Reading an antibody interface with acylphosphatase

A phenylalanine on a helix of Prosthecochloris acylphosphatase marks the site, flanked by methionine and isoleucine, with the C-terminal strand and several loops nearby. The binder is an antibody Fv with heavy (HC) and light (LC) chains, each numbered sequentially. Every structure and binding outcome here is computed rather than measured.

Target: MEKRVRAEVSGRVQGVGFRMFIFQKAIRLGLVGQVGNLDNGNVAIDVQGSEELVTKLLEAAHSGPPAATVSDITVQPLPLDMAVRDFIITA

Starting design: VH: QVQLVQSGAEVKKPGASVKVSCKASGYDFIFYYIHWVRQAPGQGLEWMGYIAPYSGNPKYNEKFKGKATMTSDTSASTAYMELSSLRSDDTAVYYCARLDLDSFALDYWGQGTTVTVSS VL: DIVMTQSPSTLSASVGDRVTITCKASQSVSNALAWYQQKPGKAPKLLISDASSLQSGVPSRFSGSGSGTEFTLTISSLQPDDFATYFCQQQKDYPYTFGQGTKLEIK

Predicted starting complex, target first:
Amino acid sequence: MEKRVRAEVSGRVQGVGFRMFIFQKAIRLGLVGQVGNLDNGNVAIDVQGSEELVTKLLEAAHSGPPAATVSDITVQPLPLDMAVRDFIITA
Amino acid sequence: QVQLVQSGAEVKKPGASVKVSCKASGYDFIFYYIHWVRQAPGQGLEWMGYIAPYSGNPKYNEKFKGKATMTSDTSASTAYMELSSLRSDDTAVYYCARLDLDSFALDYWGQGTTVTVSS
Amino acid sequence: DIVMTQSPSTLSASVGDRVTITCKASQSVSNALAWYQQKPGKAPKLLISDASSLQSGVPSRFSGSGSGTEFTLTISSLQPDDFATYFCQQQKDYPYTFGQGTKLEIK
Repeated sequence: MEKRVRAEVSGRVQGVGFRMFIFQKAIRLGLVGQVGNLDNGNVAIDVQGSEELVTKLLEAAHSGPPAATVSDITVQPLPLDMAVRDFIITA
Repeated sequence: QVQLVQSGAEVKKPGASVKVSCKASGYDFIFYYIHWVRQAPGQGLEWMGYIAPYSGNPKYNEKFKGKATMTSDTSASTAYMELSSLRSDDTAVYYCARLDLDSFALDYWGQGTTVTVSS
Repeated sequence: DIVMTQSPSTLSASVGDRVTITCKASQSVSNALAWYQQKPGKAPKLLISDASSLQSGVPSRFSGSGSGTEFTLTISSLQPDDFATYFCQQQKDYPYTFGQGTKLEIK
């Protein structure tokens, strides 16, 4: 079942390799979407794929890379966008 | 040690095309964007676009759409940029550079490829 | 396009001087700004990312500051190896534009 979500990750998550961690994991899982930094210090993840693989990505996001400290992840469902064929990293 | 090695200098006539290669080593090529930057003689740096090896999708500066074609061969860990319909004002040094995913900046650069277009 | 304007275009200084180069963006780029050093005939070298993060192997006399639309690169005590051209680049929005460059010359 295809699923799309927006996750907002809070904690010490910018400048610690978090976007790179999510990007590389998403590519290995075959997911599409994007990850980028928010002005409020959080990281936004917009991810689409099978429900199983999206769940695996979100589970990995709770751990994060070693230098990160994740304090919370809020998740919102989004409408599917079948035109998205890439997973990109933004500033 | 990350390294980008570009193909050698080219001299071309107006109307010809050129394909510049950028061979990467020392990291997992599929996970990093390769950007292309040009520098005309005595001028500054100009961002041309990138190729994303994992998907094969390029992104172009609109100025270079139709002029440049950016591709990659993941089995050879090599990025390519082809310039078509060359004109004298395409004379420049062309650099490839890797986007660092953590710093989001161009952390390793090729040595540059000089393309000279003269009649 | 976001226009990046560097000042000054040319700067003359002596070894030991404190040098400041500025970069102004036509709209906010948050902290998505990098600084590069380029010597004649060589590829650019990354010095600073995210406005202020020093790259590994870059001497600590280099520092960056600023956010939004105004950014500075500072060299606290100029060394002979620092005479070069310096470029800023924003990576907030496509196309990822560079400033026009600042040439740092021996006085």

At the start, HC Phe31 lies against target Gln24, Ile27 and Arg28, and HC Tyr54 also meets Ile27. HC Tyr33 and Leu101 share target Phe23 and Ile89, while HC Phe104 covers the target's C-terminal end. Hydrogen bonds join HC Ser55 and Asn57 to target Asp86, HC Asp102 to target Gly17 and Arg19, and LC Ser30 to target Asp39. Each round modifies the baseline, meaning the best design so far.

Q: Is the HC F104L/LC A32N variant a weaker or stronger partner for the target?

A: Much stronger, the prediction says, and it becomes the baseline. HC Leu104 covers target Ile89, Thr90 and Ala91 as phenylalanine did, and LC residue 32 still only grazes Ala91. HC Leu101 gains target Gln24, while the hydrogen bonds to target Gly17 and Asp39 disappear. Leucine may fit the strand's end better than a rigid ring, but the contacts do not explain so large a gain.

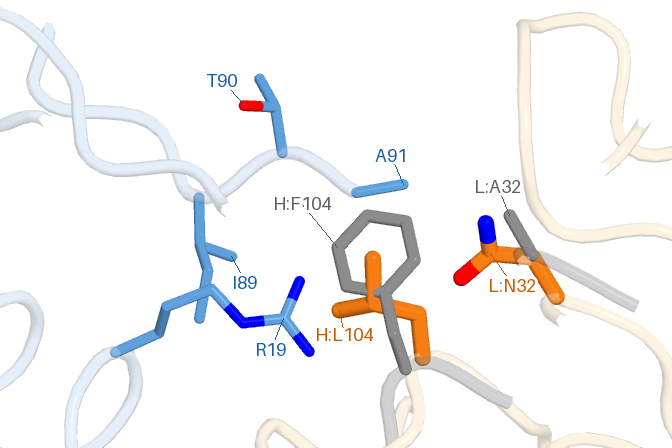
HC F104L/LC A32N beside target Arg19, Ile89, Thr90 and Ala91, with old side chains gray, new ones orange and target residues blue. Here and below, any dashes link polar atoms that lie close in one sampled model; the text goes by what most predictions agree on, which may be fewer bonds.

Q: What does HC L99M/LC Q91N do to target engagement?

A: It is predicted to strengthen it, so both replacements stay. HC Met99 brushes target Ile89, where leucine made no lasting contact, and LC residue 91 remains at the fringe of target Ala91. HC Asp102 regains its hydrogen bond to the target Gly17 backbone. The longer, flexible methionine may help its loop settle, though either replacement could be responsible.

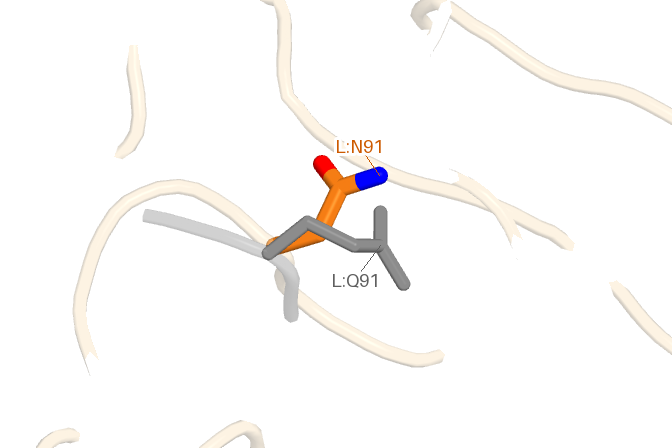
LC Q91N, with no target residue near enough to draw.

Q: Is HC F31I/S55G an upgrade over the baseline for binding?

A: No, it is a large predicted downgrade. HC Ile31 only skims target Gln24, Ile27 and Arg28, where the ring rested, and HC Gly55 has no hydroxyl to bond with target Asp86. The bond to target Gly17 also goes. Lost packing and lost hydrogen bonds probably both contribute.

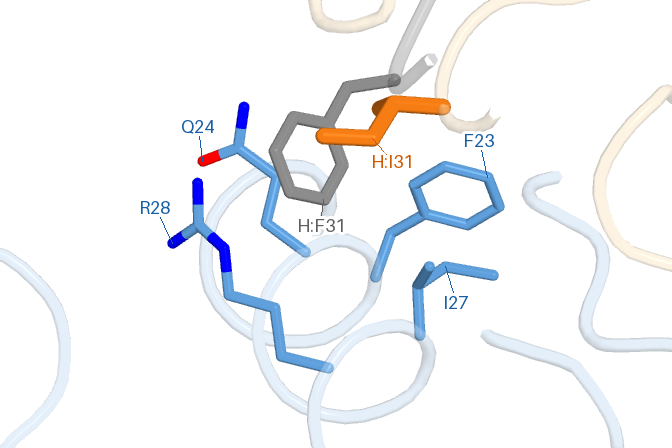
HC F31I beside target Phe23, Gln24, Ile27 and Arg28.

Q: Does HC Y33V/Y54F make a weaker or stronger partner?

A: Much weaker, by prediction. In the baseline both tyrosines touch target Phe23, and HC Tyr54 also hydrogen-bonds to target Asp86 and the Phe87 backbone. Valine shortens the reach of one position, and phenylalanine removes the hydroxyl from the other. The variant cannot be placed reliably, so its own contacts are unknown.

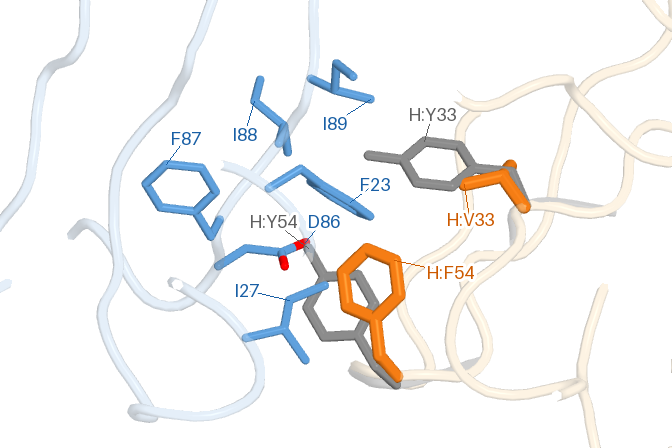
HC Y33V/Y54F laid onto the baseline pose, near target Phe23, Asp86, Phe87 and Ile89.

Q: What consequence would you predict for HC Y54V/L104W?

A: Much weaker engagement is expected, and no dependable bound arrangement emerges. Valine cannot supply the hydrogen bonds of HC Tyr54, and tryptophan may be too bulky where HC Leu104 meets target Ile89, Thr90 and Ala91.

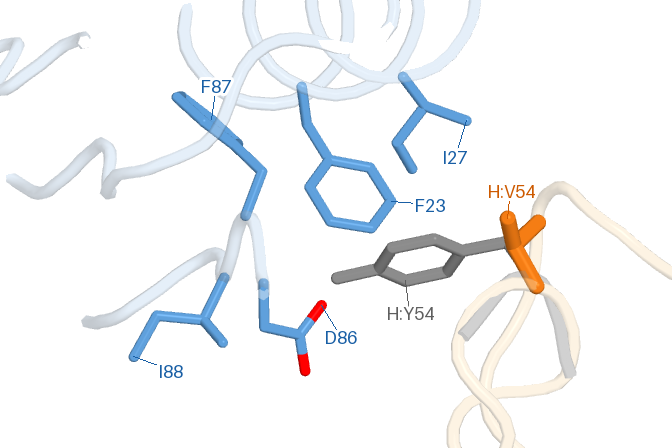
HC Y54V overlaid on the baseline pose, near target Phe23, Ile27, Asp86 and Phe87.

Q: Is HC Y54H/LC N91T an upgrade for binding?

A: No, it is a modelled downgrade. HC His54 keeps both of tyrosine's hydrogen bonds and its contact with target Phe23 and Ile27, giving up only the packing against Asp86. LC Thr91 grazes target Ala91 as asparagine did, and HC Leu101 gains target Ile89. These small shifts leave the decline unexplained.

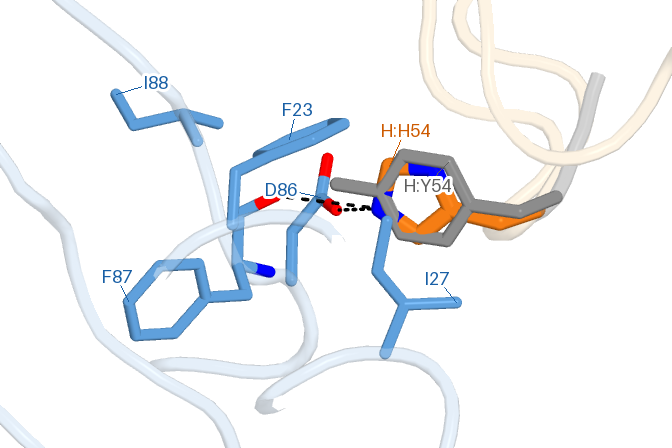
HC Y54H among target Phe23, Ile27, Asp86 and Phe87.

Q: Is the HC M99L/L101P variant a weaker or stronger partner?

A: Far weaker, according to the prediction. HC Pro101 keeps target Met20 and Phe23 and trades Gln24 for Ile89, which HC residue 99 no longer brushes. HC Tyr32 gains target Met20, while HC Tyr54 loses its packing against target Asp86. Much contact survives, so the cost may lie in proline's constraint on the loop backbone.

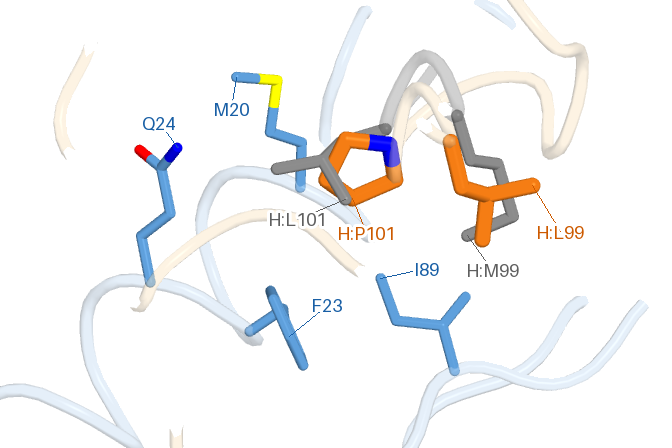
HC M99L/L101P beside target Met20, Phe23, Gln24 and Ile89.

Q: How does HC Y32Q/LC N91T affect target engagement?

A: Predicted engagement falls sharply, and the complex has no trustworthy geometry. HC Tyr32 only skims target Met20 and Gln24, and LC Asn91 is equally peripheral, so direct contacts offer little explanation. The replacements may disturb the shape of the binding loops.

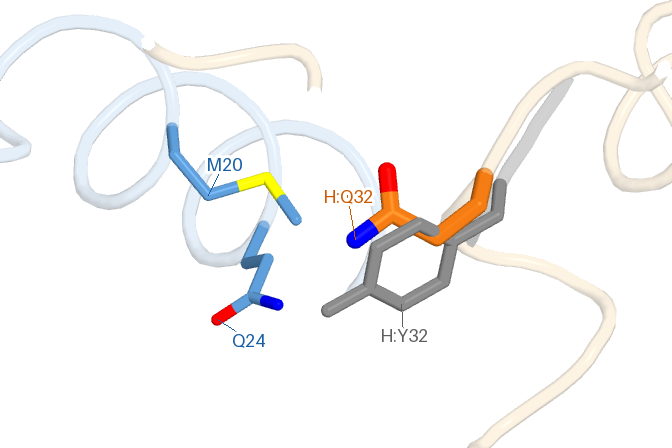
HC Y32Q near target Met20 and Gln24.

Q: Is HC Y32P/Y54H an upgrade over the baseline?

A: Yes, it is a predicted upgrade, and both replacements carry forward. HC Pro32 gives up tyrosine's faint contacts, but its neighbours gain: HC Phe31 reaches target Phe23, and HC Tyr33 hydrogen-bonds to the target Ile89 backbone. HC His54 preserves the bonds to target Asp86 and Phe87. Proline may hold its loop in a useful shape, a plausible reading since histidine with a different companion fared worse.

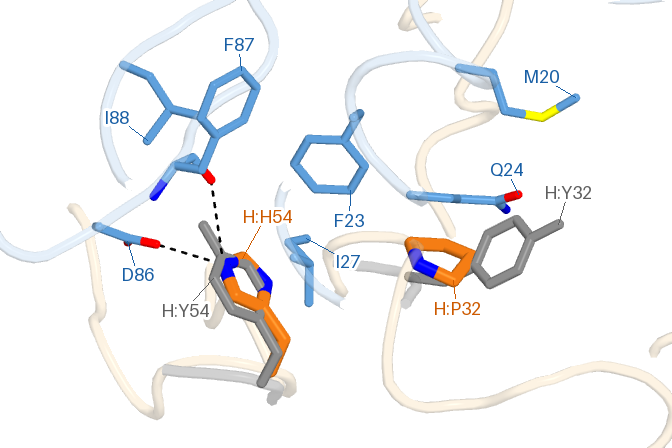
HC Y32P/Y54H near target Met20, Phe23, Gln24, Ile27, Asp86 and Phe87.

Q: Does HC P32A/L104F give a weaker or stronger partner?

A: A much weaker one, as modelled. HC Ala32 stays clear of the target, like proline, yet the contacts just gained by HC Phe31 and Tyr33 vanish. HC Phe104 keeps the target's C-terminal end but lacks leucine's current contact with target Arg19. This fits a shaping role for proline and a preference for leucine, without separating them.

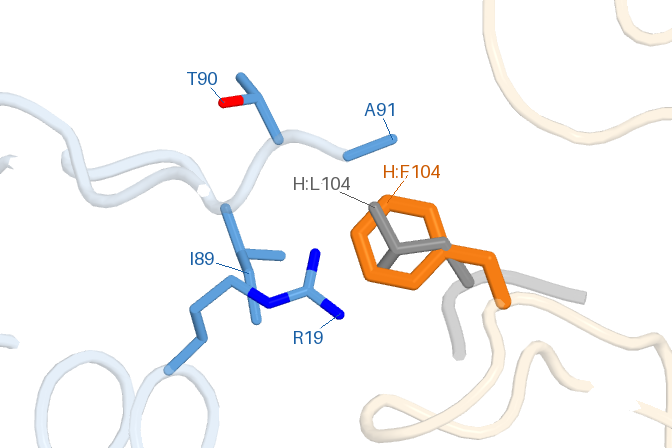
HC L104F beside target Arg19, Ile89, Thr90 and Ala91.

Q: What would you expect of HC Y33D/M99Y?

A: Computed engagement is much weaker, with no reliable placement. Aspartate removes the ring that meets target Phe23 and the hydroxyl that bonds to the Ile89 backbone, and would put charge beside a hydrophobic patch. Tyrosine may also crowd the space where HC Met99 brushes target Ile89.

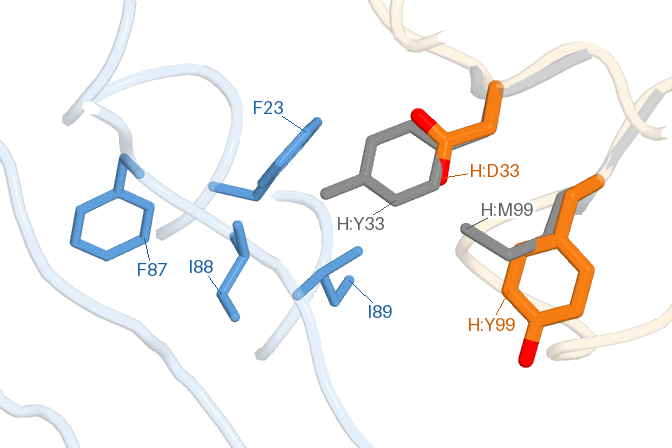
HC Y33D/M99Y laid onto the baseline pose, near target Phe23, Phe87, Ile88 and Ile89.

Q: Is HC D28T/LC S30Y an upgrade for binding?

A: No, the prediction is a downgrade. HC residue 28 has no persistent target contact in either form. LC Ser30 again hydrogen-bonds to target Asp39 in this baseline, and tyrosine keeps that bond while adding packing. The contacts do not account for the loss, a reminder that touching more need not help.

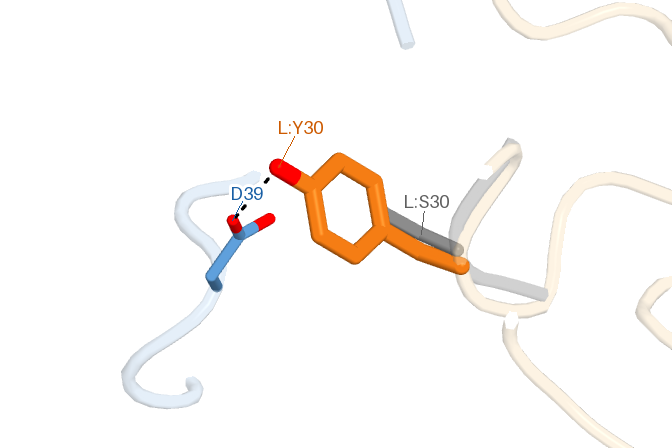
LC S30Y beside target Asp39.

Q: Is the HC M99L/D102E variant a weaker or stronger partner?

A: Apparently neither: predicted binding is about the same, and the baseline stands. HC Glu102 retains aspartate's bonds to target Gly17 and Arg19, and its extra length reaches the Gly15 backbone. HC Leu99 loses the light touch on target Ile89. Either acid seems to suit this loop, although opposing effects could be cancelling.

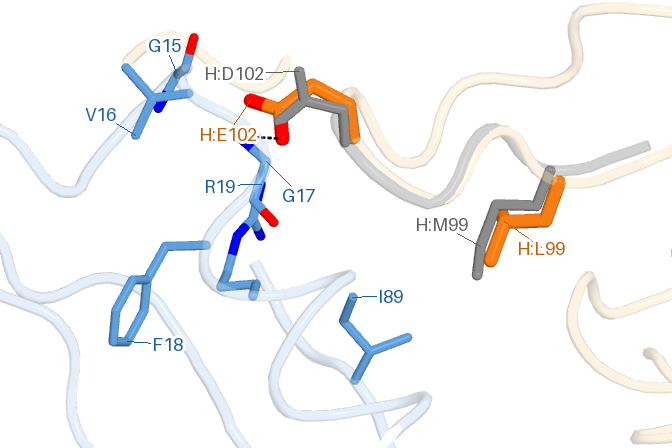
HC M99L/D102E near target Gly15, Gly17, Arg19 and Ile89.

Q: What does HC F31Y/LC K92E mean for target engagement?

A: A large predicted loss. HC Tyr31 keeps target Phe23, Gln24 and Ile27 but loses Arg28. LC Glu92 loses lysine's slight contact with target Asp39, while LC Asn32 settles against target Ala91. The added hydroxyl may fit the helix poorly, or the new negative charge may repel target Asp39.

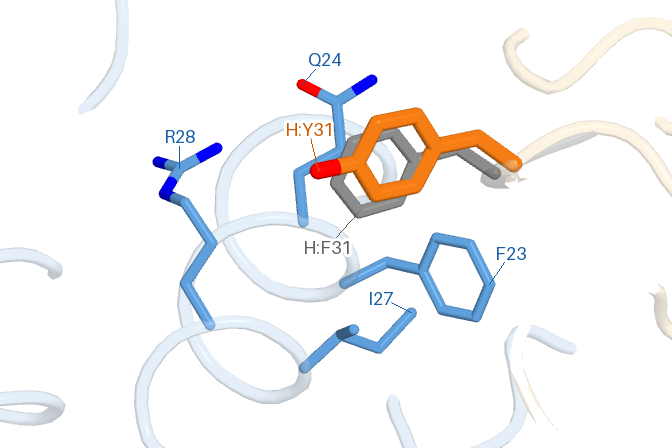
HC F31Y against target Phe23, Gln24, Ile27 and Arg28.

Q: Is HC H54W/D102L an upgrade over the baseline?

A: No, it is a steep computed downgrade. HC Trp54 lies against target Ile27, Asp86 and Phe87 but loses Phe23 and both of histidine's hydrogen bonds. HC Leu102 touches target Met20 and keeps its main-chain bond to Arg19, but loses the Gly17 bond. Hydrophobic contact seems a poor substitute for these polar links.

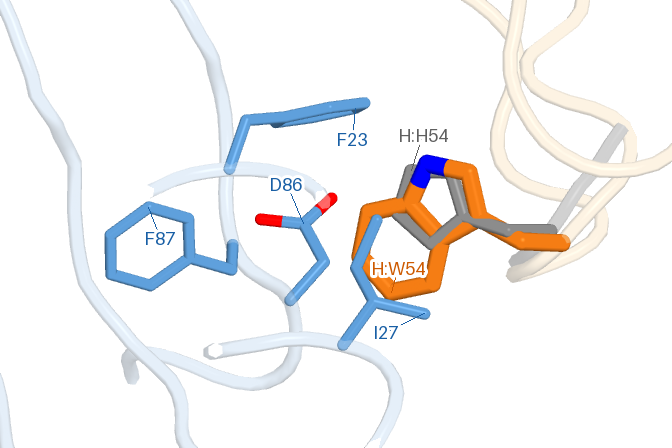
HC H54W among target Phe23, Ile27, Asp86 and Phe87.

Q: Does HC H54L/D102S make a weaker or stronger partner?

A: Far weaker, the modelling suggests, and its position on the target is uncertain. Leucine cannot reproduce histidine's bonds to target Asp86 and Phe87. Serine is shorter than aspartate and uncharged, so it may serve the target Gly17 backbone poorly.

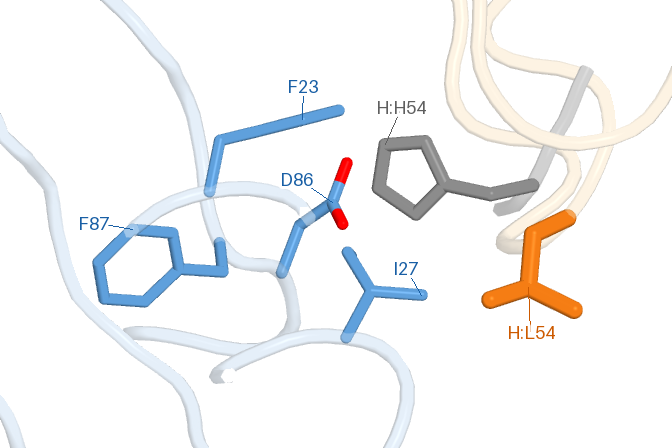
HC H54L near target Phe23, Ile27, Asp86 and Phe87.

Q: What follows for target engagement from HC H54M/D102L?

A: It is expected to weaken greatly, and no convincing complex results. Methionine and leucine are nonpolar, so the likely cost is the side-chain hydrogen bonding that HC His54 and Asp102 provide to target Asp86, Phe87 and Gly17.

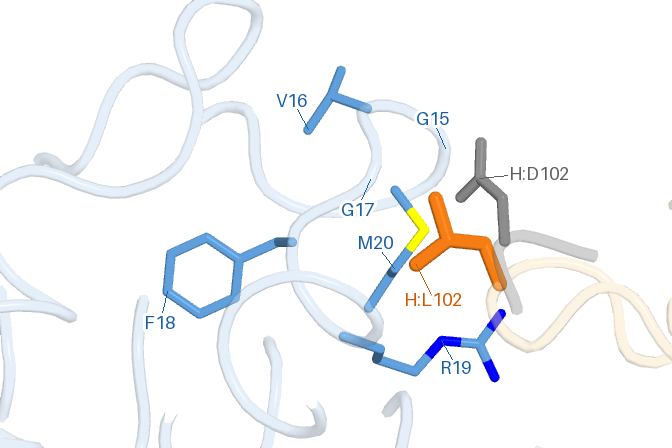
HC D102L overlaid on the baseline pose, beside target Gly15 through Met20.

The best design overall comes from the HC Y32P/Y54H round. It carries HC Y32P/Y54H/L99M/F104L and LC A32N/Q91N, has a confidently modelled interface, and is predicted to bind far better than the start.

Final design: VH: QVQLVQSGAEVKKPGASVKVSCKASGYDFIFPYIHWVRQAPGQGLEWMGYIAPHSGNPKYNEKFKGKATMTSDTSASTAYMELSSLRSDDTAVYYCARMDLDSLALDYWGQGTTVTVSS VL: DIVMTQSPSTLSASVGDRVTITCKASQSVSNNLAWYQQKPGKAPKLLISDASSLQSGVPSRFSGSGSGTEFTLTISSLQPDDFATYFCQQNKDYPYTFGQGTKLEIK

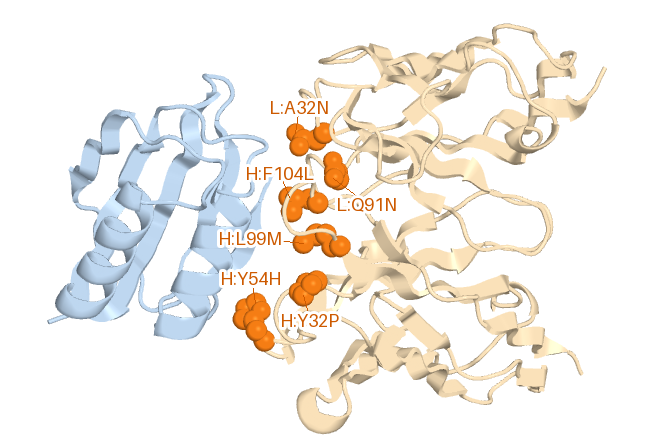
The final complex, with the target pale blue, the binder pale orange and side chains that differ from the start as orange spheres.

The predictions favor hydrophobic cover across the target's helix and strand. HC Phe31 spans target Phe23, Gln24, Ile27 and Arg28, and HC Tyr33 links Phe23 to the Ile89 backbone. HC Leu101 covers target Met20, Phe23 and Ile89, while HC Leu104 meets Arg19 and the C-terminal end. HC Pro32 appears to help indirectly, through loop shape.

Around that patch, they favor well-placed hydrogen bonds. HC position 54 suits a polar ring, histidine or tyrosine, that reaches target Asp86 and the Phe87 backbone, with HC Ser55 and Asn57 also bonding to Asp86. HC position 102 suits an acid facing the target Gly17 backbone, and LC Ser30 offers a small hydroxyl to target Asp39.

They disfavor variants with smaller side chains at HC 31 or 33, nonpolar ones at HC 54 or 102, proline at HC 101, aromatic bulk at HC 104, or an acid at LC 92. Because every replacement is tested alongside another, each of these single-position preferences remains an inference.